# Editing an antibody Fv against an archaeal PRC-barrel protein

A helical leucine near the C-terminus of the target, an archaeal PRC-barrel domain-containing protein, sat between the variable domains of the starting antibody Fv. All structures and binding effects described here were computed, not measured.

Target sequence: MVKRLTNLTGIEIYTEDGCRVGELEDIVIDPENGKILGILIPKPSKKFLKRTNLDTESKIMLPYAAIKSIGDIVLVKNVVLGVKS

Starting Fv: VH: QVQLQQSGPDVVRPGVSVKISCKGSGYTFTRYYMHWVKQSHAKSLEWIGVINPKDGETKYNQKFKGKAAITVDKSSSTAYLELARLTSEDSAIYYCASQQALEPMFYWGQGTSVTVSS VL: DIVLTQSPATLSVTPGDSVSLSCRASQTDQNILHWYQQKSHESPRLLIKYANMRASGIPSRFSGSGSGTDFTLSINSVETEDFGMYFCQQYDYDSTTFGAGTKLELK

Folding the sequences together gives this model.
Amino acid sequence: MVKRLTNLTGIEIYTEDGCRVGELEDIVIDPENGKILGILIPKPSKKFLKRTNLDTESKIMLPYAAIKSIGDIVLVKNVVLGVKS
Amino acid sequence: QVQLQQSGPDVVRPGVSVKISCKGSGYTFTRYYMHWVKQSHAKSLEWIGVINPKDGETKYNQKFKGKAAITVDKSSSTAYLELARLTSEDSAIYYCASQQALEPMFYWGQGTSVTVSS
Amino acid sequence: DIVLTQSPATLSVTPGDSVSLSCRASQTDQNILHWYQQKSHESPRLLIKYANMRASGIPSRFSGSGSGTDFTLSINSVETEDFGMYFCQQYDYDSTTFGAGTKLELK
């Protein structure tokens, strides 16, 4: 199935183990070669920020390599080992 | 400037244990996961495990369960690797490496050589 | 358990040559893969993160590509400071592993 990039805005993002990350805002592309670098999440969930020890003020980029699947939601791999809470 | 400073080299007899330290500076210690990595004489790298300094939670490579114990002292911004019941196969260089979420292991200590005399 | 197979084991080159180093993952799922350089008597240094993103301070002659199971580190116009070991690393669900490395050496 082919998906248009603009149809992905607002889609919910979850980790493989079910932690909500946030909503996809945009796709980041390297303008020099056109490769997709990642997806932008403007307001990561508080649960995700606490789990990852990230700064609560930051928009985050999930690297494209972390995306496991795109369907009704975006499913991402865990990018930090040992994170549980 | 971020720095991971490891303890000096150890030469030990078989059967004893050793405890290696890794002191972090120039960053908020509890915001970075701390990994330990073994480099054997074959120059291969093996991941030992990781600790979240915020809560002390650990995860280990199954190969090192029962061999390695990872701890932290938040007040001194120091992580520790303890290796038990040493054999000649434990002779290696041991690195600490810090990882912020969404990033790989970016900051590495200088390495600590452990030599188990036969 | 994931196995990372790096090839070749040794790559002998003259400065100015361009080279490609291979890393193949045994797992068929999408792999999170990083590349490290280790010069003699030094700690590993992050070169490429997430298959294709240069780490801070890494010269543009280094680039990464690949996805899935096949990954490549490319070095355009090798410089004398580039000799050393190159390791790939992947993250699995609850662990991480390293490849055995490729030695880049002067011909």

Numbering is sequential along each chain. Binder residues are marked VH or VL, and each variant was compared with its parent, the best design up to that point.

## VH N52I with VL L33I, N52Q and Y93T

VH N52, in CDR-H2, hydrogen-bonded to target N53, while VL L33 had no steady contact. VL N52 grazed target K35 and L37, and VL Y93 grazed target D17 and L81. Predicted binding rose with these edits, and the variant became the parent.

VL Q52 packed against target K35 and L37 and hydrogen-bonded to the I36 backbone, plausibly through its longer reach. VH I52 and VL T93 made only marginal contacts, and VL I33 no steady one. No single edit could be credited.

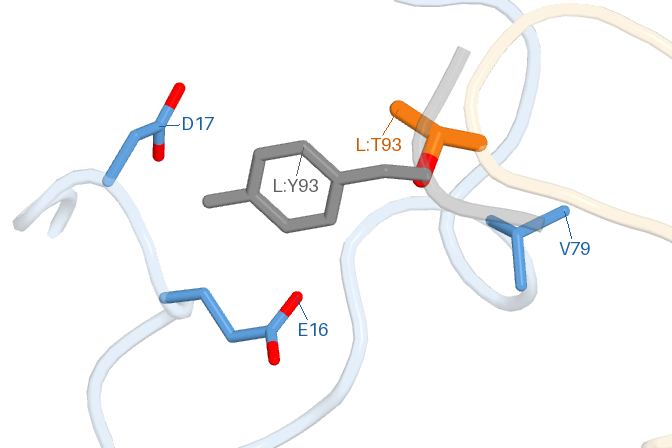
VL Y93T near target E16, D17 and V79, with the old side chain gray, the new one orange and target residues blue. Only one of the repeated predictions is pictured each time, with dashes for its possible hydrogen bonds; some don't hold up in repeat predictions, and the text doesn't count them.

## VH L102P

VH L102, in CDR-H3, rested on target L54, L62, V80 and L81. Predicted binding with proline worsened sharply, and the parent was kept. No reliable pose emerged. Proline probably could not reach into this hydrophobic patch and may also have distorted the loop.

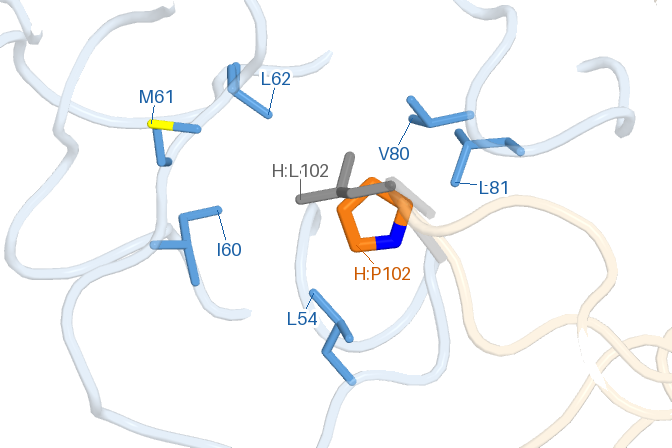
VH L102P with target L54, I60, L62, V80 and L81.

## VH Y32T and Y33Q with VL Q30E and Y50M

VH Y32 brushed target N53, and VH Y33 bonded to the target T52 backbone while packing against N53 and G82. VL Q30 hydrogen-bonded at target A65 and K77, and VL Y50 lay on target P63. The variant was predicted to bind far less tightly than the parent and was dropped. It could not be placed with confidence. Removing aromatic rings from both chains was a plausible cause, but the edits were not separated.

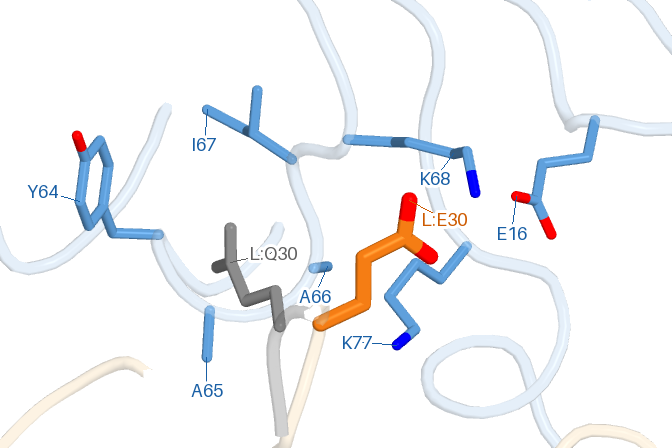
VL Q30E, laid onto the parent's pose, near target A65, K68 and K77.

## VH E57Y

VH E57, in CDR-H2, made only glancing contact with target K84. Tyrosine yielded a binder expected to grip more firmly, and it became the parent.

The ring packed against target V83 and K84 in the C-terminal tail. VH I52 joined it there and VH K59 bonded to the V83 backbone, although VL contacts with target A65 were lost. A ring covering the valine and the lysine's aliphatic stem apparently offered more than a poorly engaged charge.

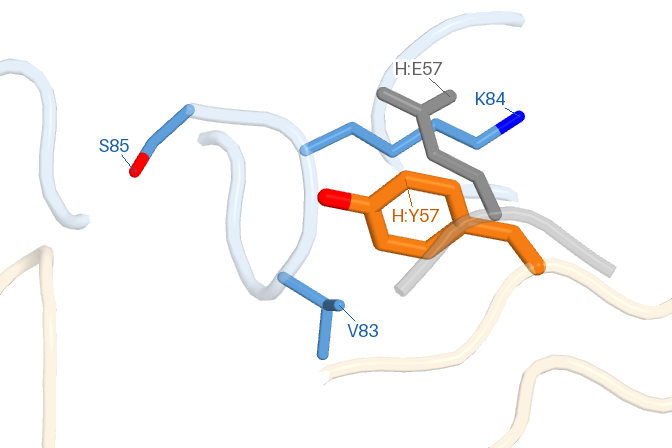
VH E57Y beside target V83, K84 and S85.

## VL Y91E

VL Y91, in CDR-L3, packed against target V79. Glutamate raised predicted binding and was carried forward. It kept the V79 contact, and VL T93 gained a backbone hydrogen bond to target S85. A slimmer side chain may have let the tail settle, but no salt bridge appeared to explain a preference for an acid.

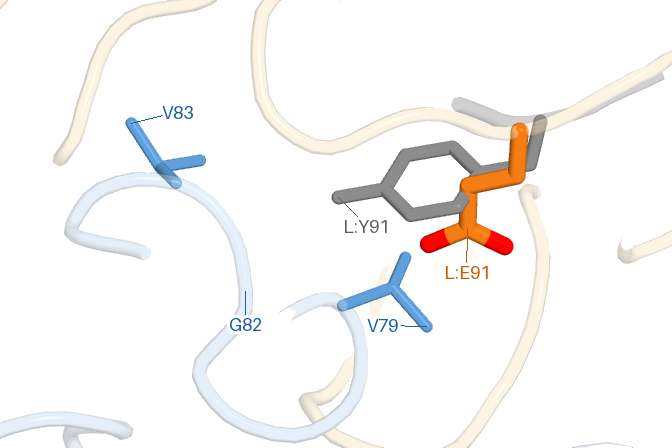
VL Y91E with target V79, G82 and V83.

## VL Q52W

VL Q52, in CDR-L2, hydrogen-bonded to the target I36 backbone. Predicted binding with tryptophan held level, so glutamine stayed. The indole spread over target D30, K35, I36 and L37, but the hydrogen bond disappeared, as did VL M53 packing against target M61. Gains and losses seemed to cancel.

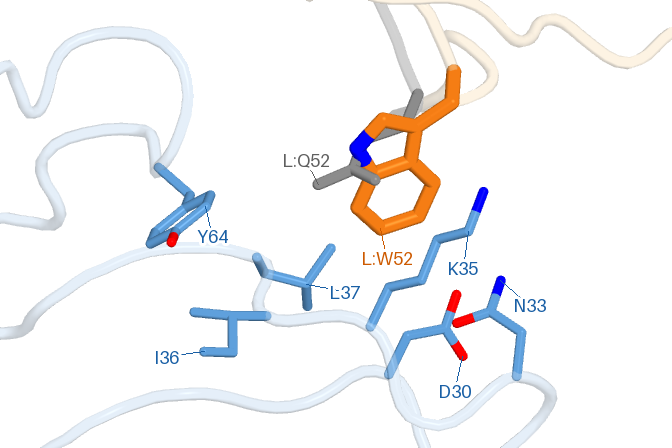
VL Q52W with target D30, K35, I36 and L37.

## VH Y33W, I52L and L102V with VL D92Y

VH Y33 bonded to the target T52 backbone and lay against G82 and V83, while VH I52 covered target V83 and K84. VH L102 contacted target I60, L62 and V80, and VL D92 skimmed target V79. This variant was predicted to bind less tightly and was set aside.

VH W33 added a backbone contact by hydrogen-bonding to target G82. However, VH L52 shifted to target N53, VH V102 scarcely reached the hydrophobic patch, and VL Y92 found no steady partner. VH V50 and Y57 also left target V83. New hydrogen bonds, here and elsewhere, apparently did not repay the lost packing.

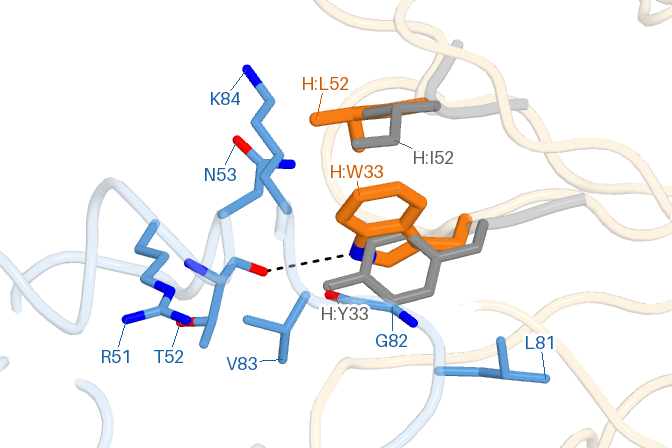
VH Y33W and I52L near target T52, N53, G82, V83 and K84.

## VH R31H

VH R31, in CDR-H1, formed a salt bridge with target D55. Histidine gave a weaker modelled grip and was not retained. It only grazed target N53 and D55, and the bond from VL T93 to target S85 was lost. Shorter and mostly neutral, histidine was probably a poor partner for the aspartate.

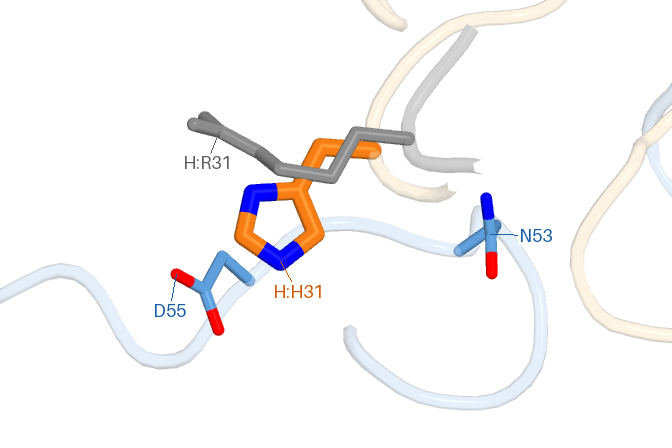
VH R31H with target N53 and D55.

## VL Y50G

VL Y50, in CDR-L2, lay across target P63 and A65, where a strand meets a helix. Predicted binding fell steeply with glycine, and tyrosine was kept. No dependable pose was found. Aromatic rings stack well on proline, and glycine presumably left that surface uncovered.

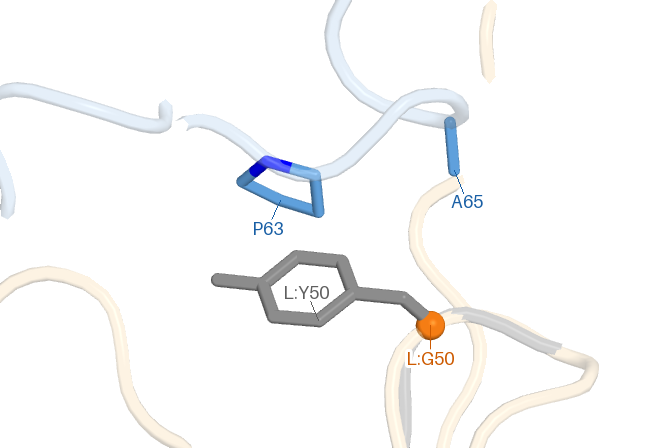
VL Y50G, laid onto the parent's pose, with target P63 and A65.

## VH L102V

VH L102 bridged target I60 and L62, on a strand, and the helical V80. With valine as the only edit, predicted binding worsened greatly, and the parent stood.

The variant had no convincing pose. Valine is hydrophobic but shorter, which suggested, as proline had, that reach mattered. Why the earlier combination containing this edit suffered less was unclear.

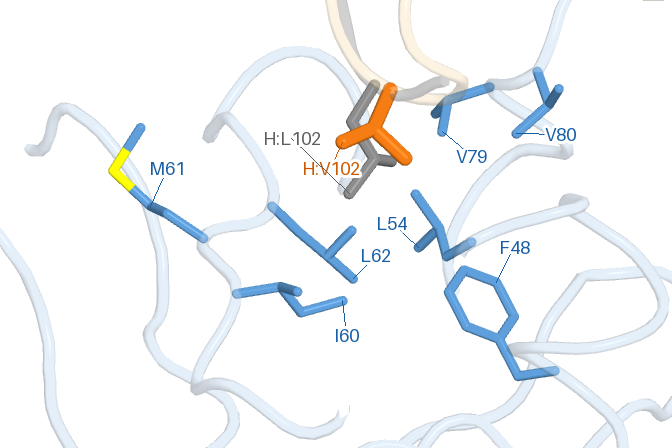
VH L102V with target F48, I60, L62 and V80.

## VH T30E

VH T30, in CDR-H1, hydrogen-bonded through its backbone to target N53. The glutamate variant was predicted to bind less tightly and was discarded. The bond disappeared, along with packing against target V79 and V80 and the bond to S85. VL D29 also came near the like-charged target E16. The added charge may have shifted the whole pose.

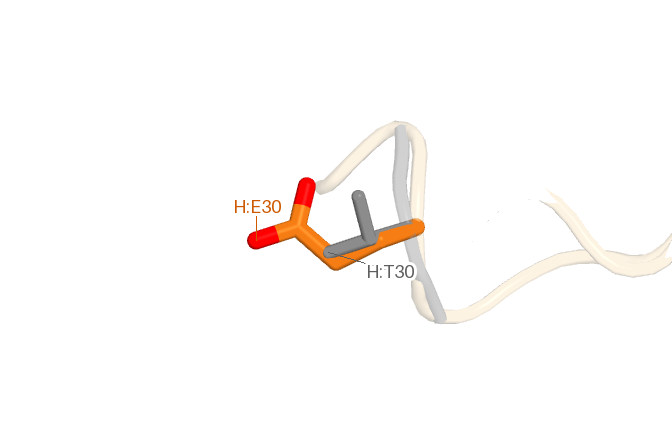
VH T30E, with no target residue close enough to be drawn.

## VH Y33F, I52L and D55N with VL R54S

VH Y33 bonded to the target T52 backbone, and VH I52 packed against target V83 and K84. Salt bridges joined VH D55 to target K84 and VL R54 to target E32. These edits yielded a binder expected to grip far less firmly, and none was kept.

Both salt bridges vanished. VH F33 still packed but lacked the hydroxyl for the T52 bond, and VH L52 again moved to target N53. The polar losses probably added up, though their individual shares were unknown.

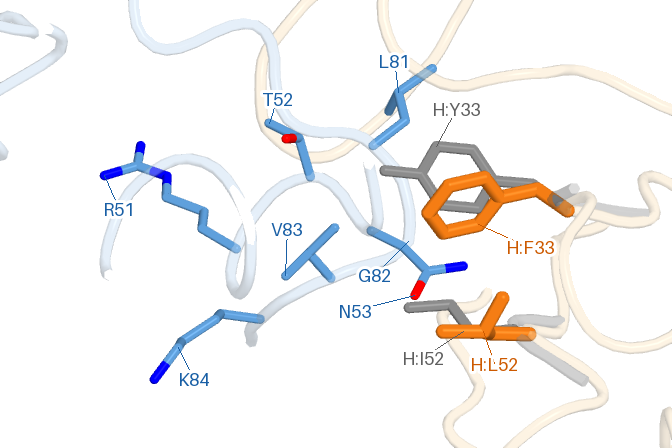
VH Y33F and I52L near target T52, N53, V83 and K84.

## VL E91I

VL E91 rested against target V79. Isoleucine lowered predicted binding, so glutamate remained. The new side chain made only slight contact with target V79 and L81, and VH Y33, V50 and I52 all lost target V83. Like tyrosine, the branched isoleucine may have suited the tail's placement less well than a flexible, polar side chain.

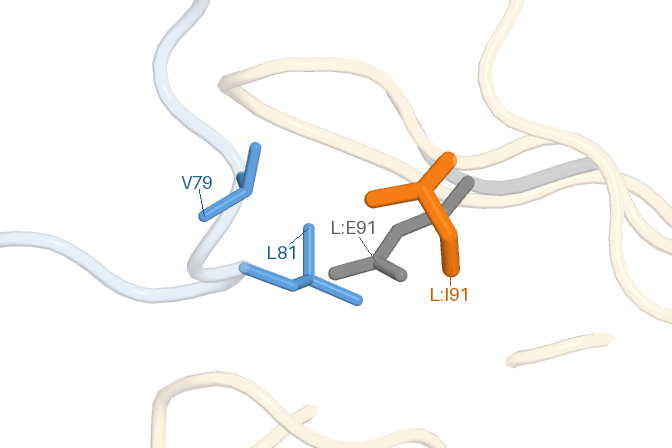
VL E91I with target V79 and L81.

## VH I52W

VH I52 sat against target V83 and K84. Predicted binding with tryptophan worsened, and the parent was unchanged. The indole contacted target N53 and K84 but not V83, which also lost VH Y33 and V50. The salt bridge from VH R31 to target D55 broke. Since leucine had also missed V83, isoleucine's particular shape seemed to matter more than hydrophobic bulk.

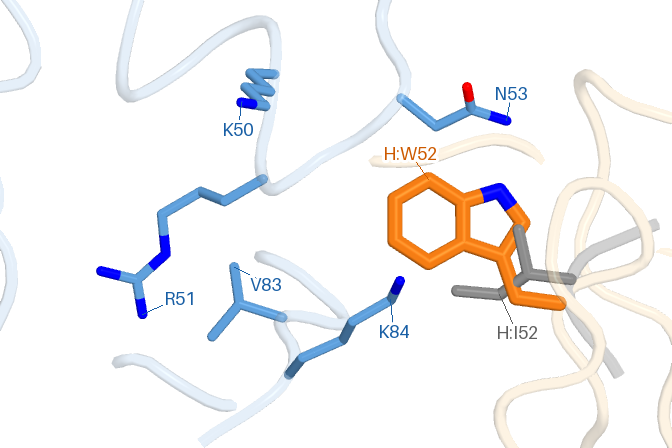
VH I52W with target N53, V83 and K84.

## VL D29Q

VL D29, in CDR-L1, formed a salt bridge with target K68. The glutamine variant was predicted to bind much less tightly and was rejected. VL Q29 had no steady contact, and VL T93 released target S85. The charge pair probably helped anchor this edge of the interface.

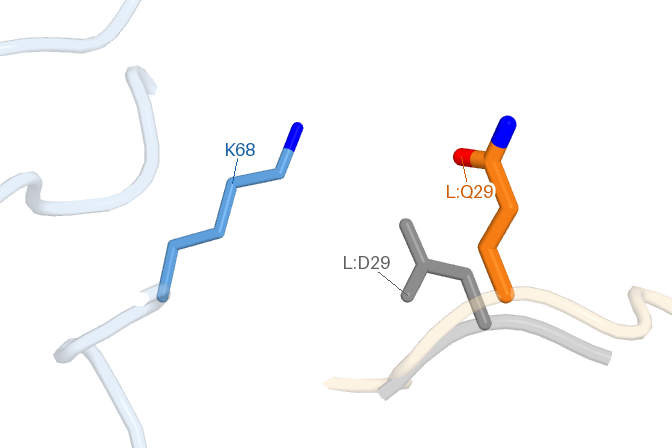
VL D29Q with target K68.

## VL Y50R

VL Y50 covered target P63 and A65. Arginine gave a far weaker predicted grip and was not adopted. As with glycine, no credible pose resulted. A long, charged side chain apparently could not replace a flat ring on this nonpolar surface.

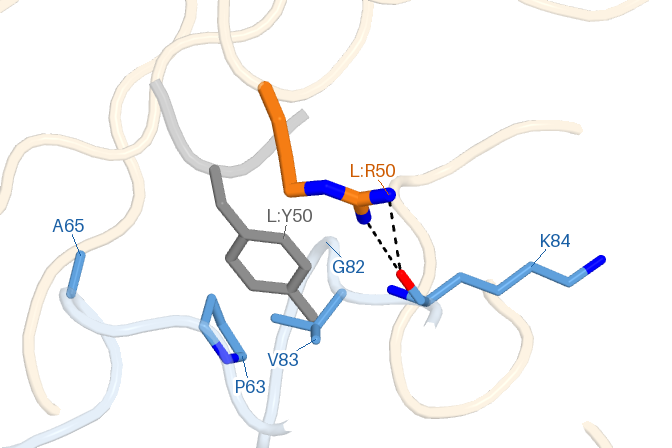
VL Y50R with target P63, A65, G82, V83 and K84.

## VH T30L

VH T30 contacted target N53 through its backbone. With leucine, predicted binding stayed about level, and threonine was retained. The backbone bond survived, and VH L102 gained packing against target L54. Threonine's side chain therefore seemed dispensable, and glutamate's penalty more likely reflected charge than size.

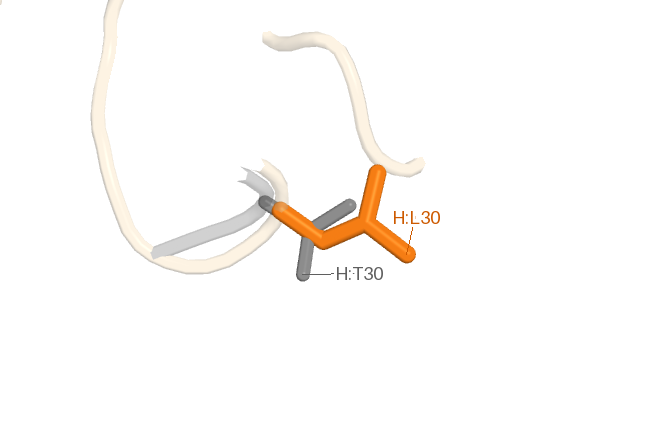
VH T30L, with no target residue near enough to be shown.

## The final design

The best design was the VL Y91E variant, which also carried VH N52I and E57Y and VL L33I, N52Q and Y93T. It was predicted to bind far better than the starting Fv, with moderate confidence in the modelled interface.

Final Fv: VH: QVQLQQSGPDVVRPGVSVKISCKGSGYTFTRYYMHWVKQSHAKSLEWIGVIIPKDGYTKYNQKFKGKAAITVDKSSSTAYLELARLTSEDSAIYYCASQQALEPMFYWGQGTSVTVSS VL: DIVLTQSPATLSVTPGDSVSLSCRASQTDQNIIHWYQQKSHESPRLLIKYAQMRASGIPSRFSGSGSGTDFTLSINSVETEDFGMYFCQQEDTDSTTFGAGTKLELK

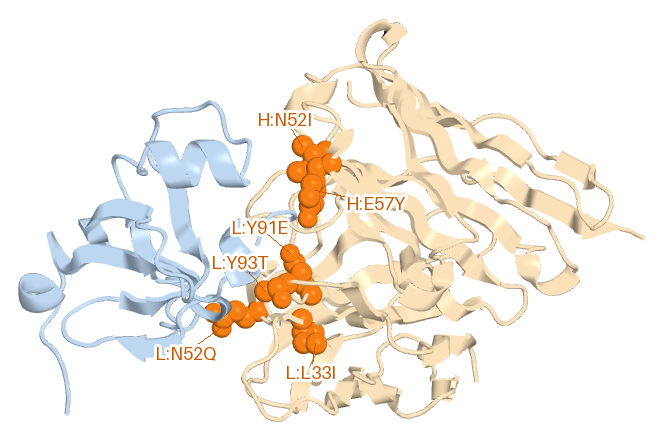
The final complex, with the target pale blue, the binder pale orange and side chains that differ from the start as orange spheres.

## What the target wants from a binder

The predictions favored leucine at VH 102, reaching target I60, L62 and V80, and tyrosine at VL 50, covering target P63 and A65. Around target V83 and K84 they favored tyrosine at VH 57 and isoleucine at VH 52, supported by VH Y33, whose own role was never isolated. Glutamate was preferred at VL 91, for reasons the contacts left uncertain.

Charge pairing favored an acid at VL 29 for target K68 and arginine at VH 31 for target D55. The salt bridges from VH D55 and VL R54 appeared worth keeping, though they were removed only alongside other edits.

VL 52 tolerated glutamine or tryptophan, and VH 30 threonine or leucine. The predictions argued against shortening VH 102, removing the VL 50 ring, neutralizing salt bridges, placing an acid at VH 30, or adding bulk that loosened the packing around target V83.